Substitutions in a nanobody against a Mogibacterium helix-turn-helix regulator

The starting design is a 116-residue nanobody, modelled against a helix-turn-helix transcriptional regulator from Mogibacterium. It sits across a helix near the target's N terminus and the neighbouring C-terminal stretch, touching them with all three CDR loops.

Target sequence: MGNLPHINVDATGKQLKRIRKEHNFSVQDIQRQIGLISAQAIYKWERGLALPSLDNIVILAKLYKVTLDDLLVIE

Starting nanobody: QVQLVESGGGLVRTGGSLRLSCAASGSISKRQTHKWYRQAPGLQREWIATIYRGGSTLYASSVEGRFTGSRENEETVYLYLNNLEPEDTAVYYCEVIDLVSGESYWGQGTQVTVSS

Numbering runs sequentially along each chain and follows no antibody scheme. In CDR1, Arg31 hydrogen-bonds to the backbone of target Ile74, and Lys35 forms a salt bridge with target Glu22. In CDR2, Thr50 and Tyr52 hydrogen-bond to that same glutamate, Arg53 pairs with target Asp69, Gly54 and Ser56 hydrogen-bond to target Asp70, and Leu58 lies against target Glu22 and His23. In CDR3, Ile97 rests on target Arg18, and Leu99 on target Gln15 and Val73.

Each mutant is made from the best design so far, called the reference, and compared with it. All the structures, and every gain, loss or neutral result, are computational estimates rather than measurements.

According to the prediction, the Gly54Ser mutant binds the target better than the starting design. Glycine at this CDR2 position offers only a backbone hydrogen bond to target Asp70. Serine keeps it, adds a side-chain bond to the same carboxylate and touches target Thr67, so a small hydroxyl seems to suit this spot. Binder Arg31 also gains a salt bridge with target Asp69, and binder Arg53 a backbone bond to target Asp70. This mutant becomes the reference.

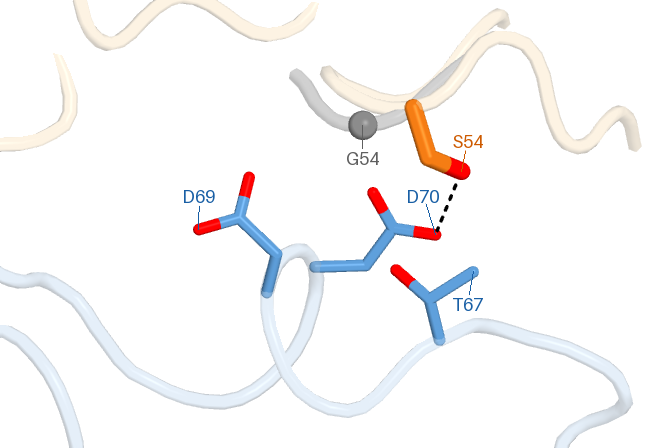
Gly54Ser beside target Thr67, Asp69 and Asp70, with the old residue in gray, the new side chain in orange and target residues in blue. Only one of the repeated predictions is pictured each time, with dashes for its possible hydrogen bonds; only those that persist from model to model count as bonds in the text.

The computed outcome of Lys35His is a loss of binding. The salt bridge to target Glu22 becomes a hydrogen bond, and binder Arg31 loses its pairing with target Asp69. Histidine is shorter than lysine and mostly uncharged, which probably makes it a poorer partner for the carboxylate. Lysine stays.

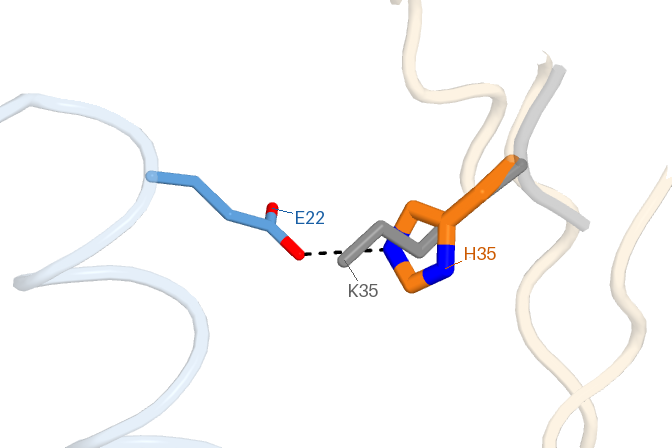
Lys35His beside target Glu22.

With Arg31Val, predicted affinity is about that of the reference. Arginine pairs with target Asp69 and both touches and hydrogen-bonds to target Ile74, whereas valine leans on target Val73. Binder Arg53 loses its salt bridge to target Asp69 as well. Either these polar contacts are worth little or the new nonpolar contact offsets them. The substitution is not carried forward.

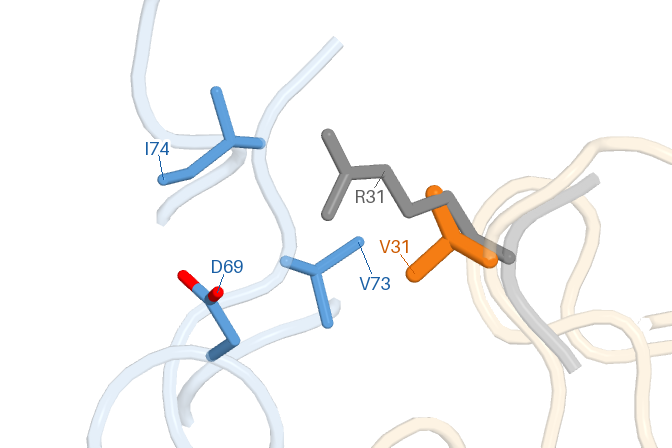
Arg31Val with target Asp69, Val73 and Ile74.

The Leu99Val mutant is predicted to bind worse than the reference. Leucine in CDR3 spans target Gln15 and Val73, while valine reaches only the latter. Binder Val100 gains contact with target Val73, but binder Arg31 lets go of target Ile74. Reaching the glutamine may matter, and leucine is kept.

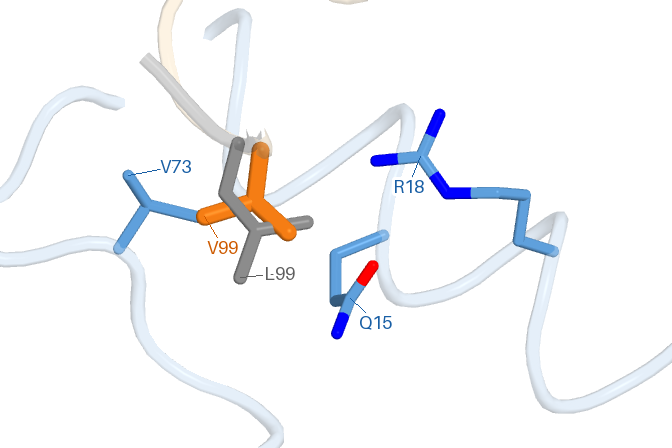
Leu99Val with target Gln15, Arg18 and Val73.

For Val100Leu, the modelled outcome is essentially no change in binding. Valine only grazes target Asn8, Ala11, Val73 and Glu75. The longer leucine settles against the last two, while binder Arg31 loses its salt bridge with target Asp69. Closer packing does not automatically improve a design, and the reference stands.

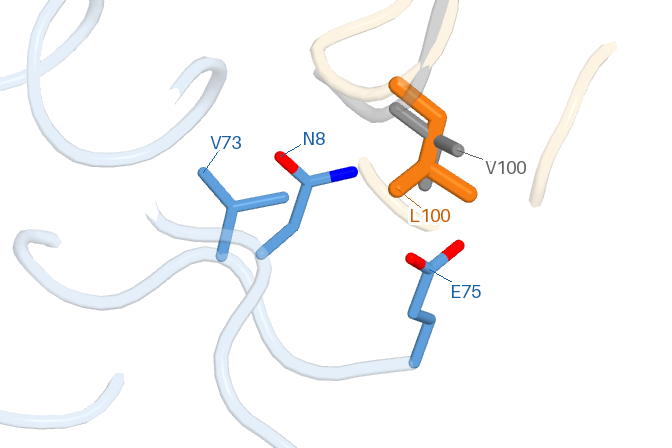
Val100Leu with target Asn8, Val73 and Glu75.

With Leu99Phe, predicted affinity falls far below that of the reference. The mutant cannot be placed reliably on the target, so there are no new contacts to read. A rigid ring may be too bulky for the space leucine occupies between target Gln15 and Val73. The substitution is dropped.

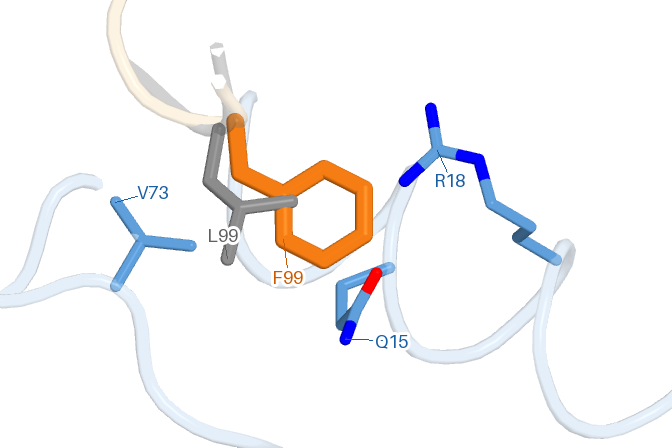
Leu99Phe with target Gln15, Arg18 and Val73.

The prediction has Lys35Tyr binding worse than the reference. Tyrosine touches target Glu22 and hydrogen-bonds to it, but the salt bridge is gone, as are the contacts of binder Arg31 with target Asp69 and Ile74. As with histidine, a hydrogen bond seems not to replace a positive charge, and lysine remains.

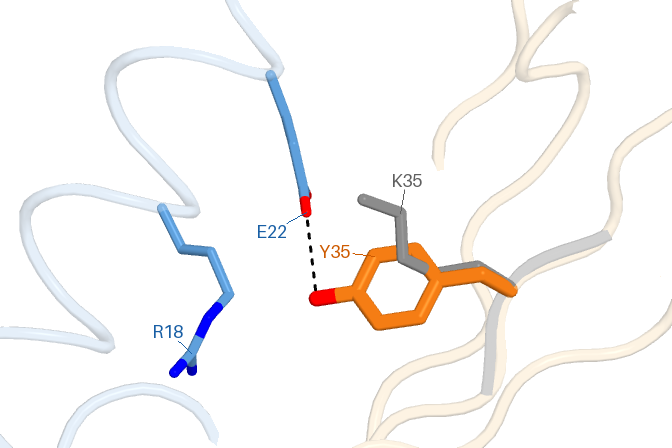
Lys35Tyr beside target Arg18 and Glu22.

The computed effect of Val100Pro on binding is roughly neutral. Proline rests against target Val73, which valine only brushes, and the other contacts hold. Since both leucine and a backbone-constraining proline are tolerated, this CDR3 position appears undemanding. The reference keeps valine.

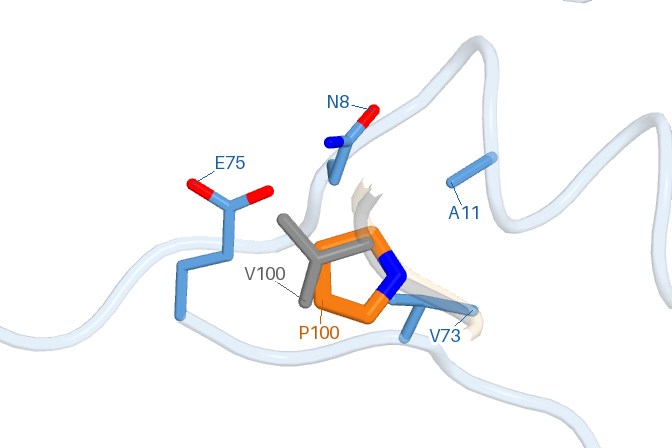
Val100Pro with target Asn8, Ala11, Val73 and Glu75.

With Tyr52Ile, expected affinity drops sharply. In the reference, this CDR2 ring lies against target Ile19, Val66 and Asp70 while its hydroxyl bonds to target Glu22, linking both parts of the site. The mutant has no dependable binding geometry. Isoleucine lacks both the broad ring and the hydroxyl, and this comparison cannot say which matters more. Tyrosine stays.

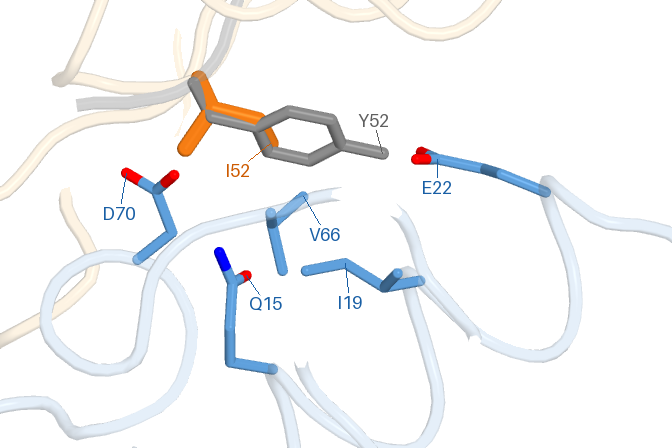
Tyr52Ile among target Gln15, Ile19, Glu22, Val66 and Asp70.

The Thr50His mutant is modelled as binding less well than the reference and is set aside. Like threonine, histidine touches target Glu22 and hydrogen-bonds to it, so the local contacts do not explain the loss. Farther off, binder Leu99 parts from target Gln15, perhaps because the larger CDR2 side chain shifts how the nanobody sits.

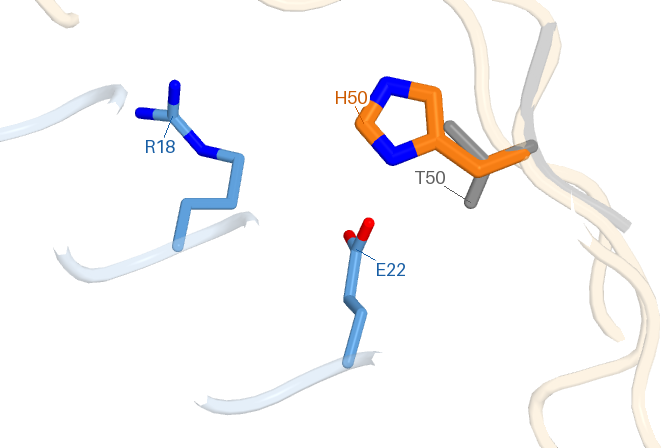
Thr50His beside target Arg18 and Glu22.

The predicted outcome of Arg53Tyr is an improvement in binding. Tyrosine lies against target Asp69 where arginine forms a salt bridge, and the backbone bond to target Asp70 survives. Binder Ser54 gains a hydrogen bond to target Thr67, although binder Thr50 loses its packing against target Glu22. The ring may seat CDR2 well enough to outweigh the lost charge pair. The new reference is Arg53Tyr/Gly54Ser.

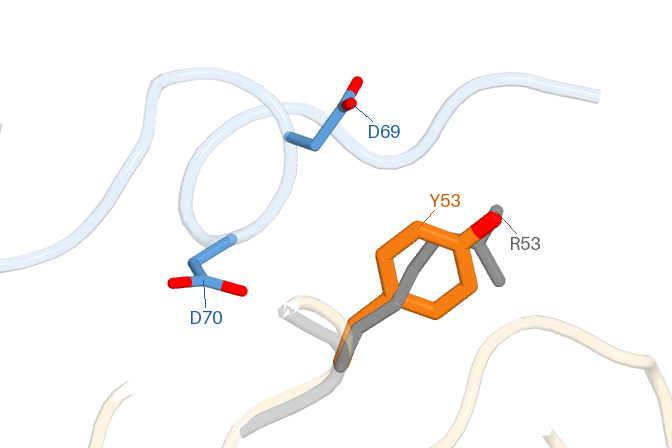
Arg53Tyr beside target Asp69 and Asp70.

With Ser56Glu, computed affinity is greatly diminished, and no reliable complex emerges. Serine in CDR2 fits against target Val66 and hydrogen-bonds to target Asp70. Glutamate would remove the hydroxyl and bring a longer, negative side chain up to that carboxylate, so repulsion and crowding are both plausible causes. Serine is kept.

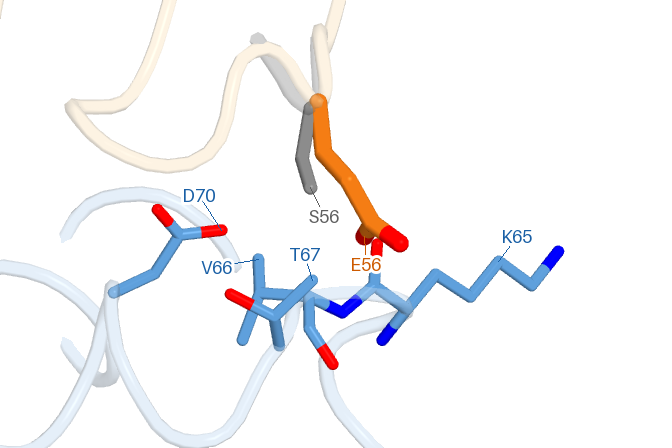
Ser56Glu laid onto the reference pose, with target Lys65, Val66, Thr67 and Asp70.

According to the prediction, Lys35Asn binds worse than the reference. The short, neutral amide hardly reaches target Glu22, with which lysine forms a salt bridge. Histidine, tyrosine and asparagine differ in shape yet all fall short, suggesting that the position needs a positive charge with enough reach. Lysine again stays.

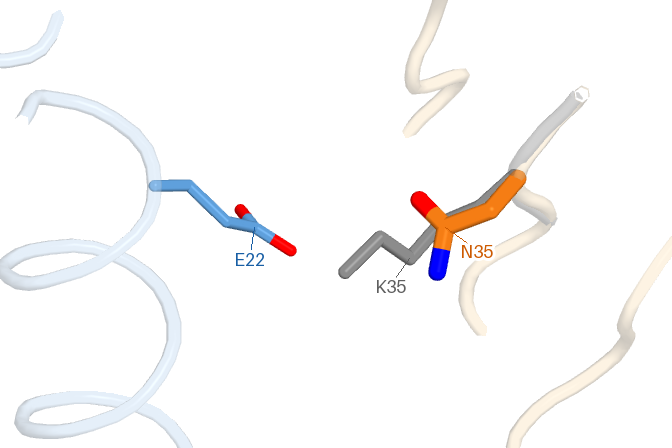
Lys35Asn beside target Glu22.

The modelled result of Ser54Asn is a large loss of binding. Serine hydrogen-bonds to target Thr67 and Asp70, whereas the mutant cannot be positioned with confidence. Asparagine is polar too, so size or geometry is the likelier problem: glycine is accommodated and serine does better, but an amide may not fit. The reference keeps serine.

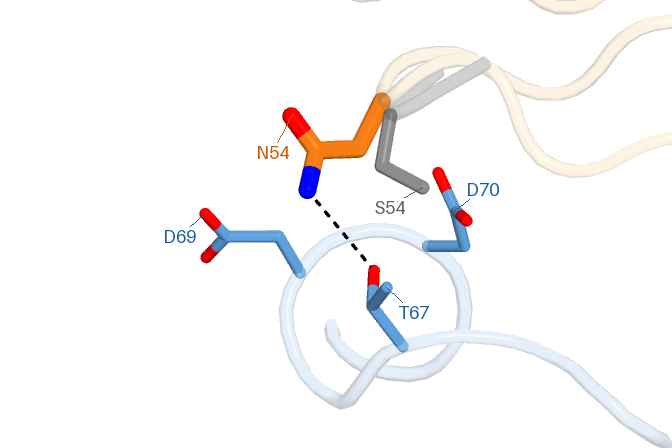
Ser54Asn beside target Thr67, Asp69 and Asp70.

With Ile97Val, predicted affinity is more or less retained. Isoleucine in CDR3 rests on target Arg18, while valine, one carbon smaller, makes only glancing contact. That extra packing apparently contributes little. The reference is unchanged.

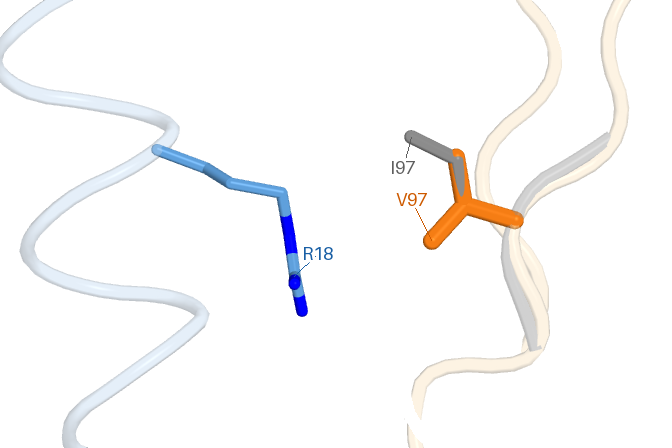
Ile97Val beside target Arg18.

The Leu99Glu mutant is predicted to bind better than the reference. Glutamate preserves leucine's contacts with target Gln15 and Val73 and adds a hydrogen bond to the glutamine. It seems to offer the reach that valine lacks without the bulk of phenylalanine. Binder Arg31 also shifts, which may contribute: it gives up its salt bridge with target Asp69 and its hold on target Ile74, and instead bonds to the backbone of target Leu72 and touches target Val73. The substitution joins the reference.

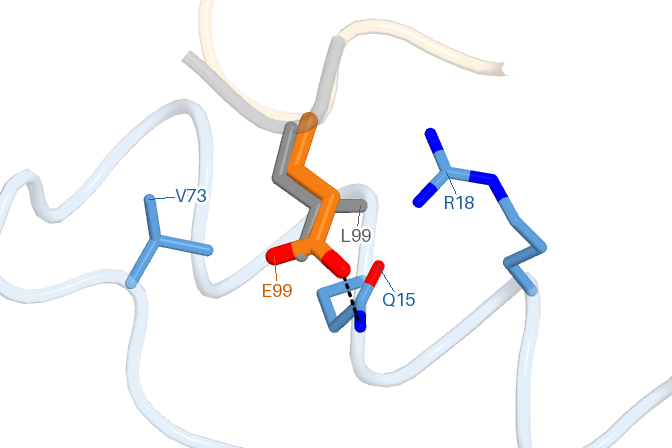
Leu99Glu with target Gln15, Arg18 and Val73.

The computed outcome of Glu103Lys is no appreciable change in binding. Neither side chain at this CDR3 position makes lasting contact with the target, which probably explains why even a charge reversal is tolerated. It is not adopted.

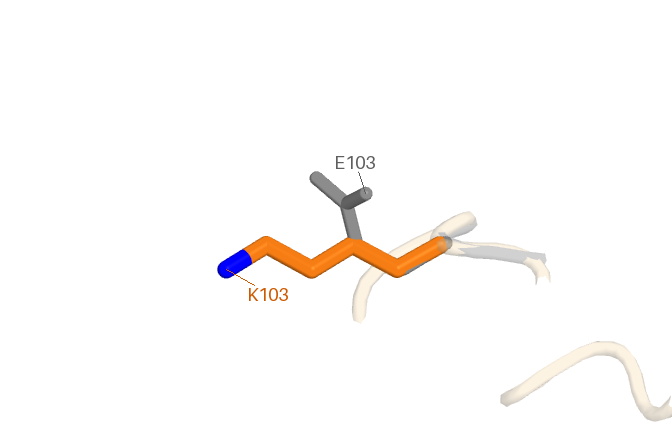
Glu103Lys, with no target residue near enough to draw.

With Gln32Ile, expected affinity stays about level with the reference. Neither glutamine nor isoleucine engages the target consistently, a reminder that a residue can belong to CDR1 without belonging to the interface. Glutamine remains.

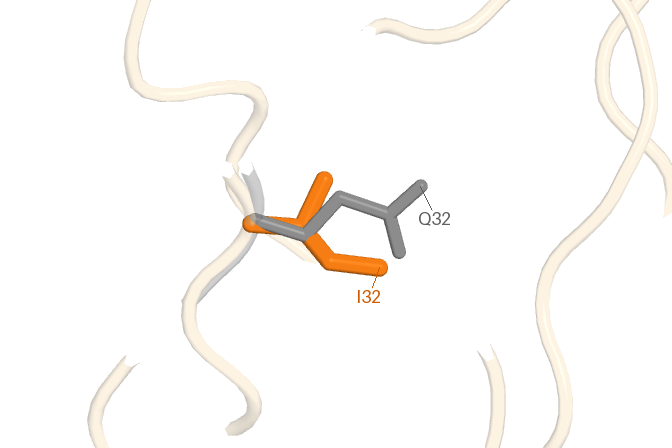
Gln32Ile, with no target residue close enough to be shown.

The best design overall is Arg53Tyr/Gly54Ser/Leu99Glu. It is predicted to bind far better than the starting nanobody, and its interface is modelled with confidence.

Final nanobody: QVQLVESGGGLVRTGGSLRLSCAASGSISKRQTHKWYRQAPGLQREWIATIYYSGSTLYASSVEGRFTGSRENEETVYLYLNNLEPEDTAVYYCEVIDEVSGESYWGQGTQVTVSS

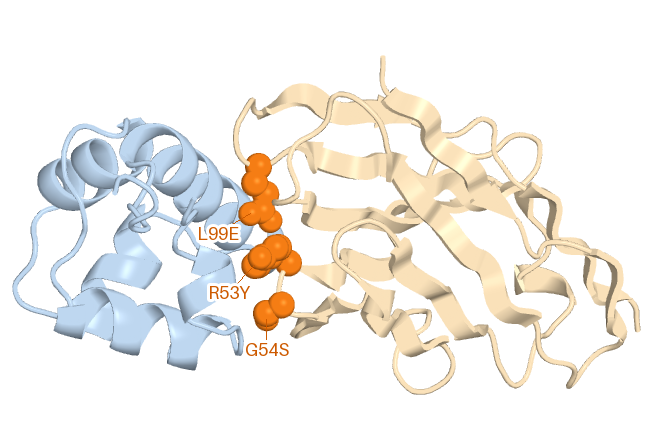
The whole final complex, with the target in pale blue, the binder in pale orange and the side chains that differ from the start as orange spheres.

For this target, the predictions favor a binder organized around target Glu22 and Asp70. At the glutamate they favor the long, positive side chain of binder Lys35, together with binder Tyr52, which supplies a hydrogen bond while covering target Ile19 and Val66. At the aspartate they favor the small hydroxyls of binder Ser54 and Ser56. Opposite charge is not always the best choice, since tyrosine at binder position 53 does better than arginine against target Asp69. At binder position 99, the preferred side chain is slender, spans target Val73 and Gln15, and can hydrogen-bond to the latter.

The predictions argue against removing the charge at binder position 35, exchanging the tyrosine at 52 for isoleucine, placing larger residues at 50 or 54, putting glutamate at 56, or using a short or aromatic side chain at 99. Binder positions 31, 32, 97, 100 and 103 tolerate the substitutions tried, with no predicted gain in binding.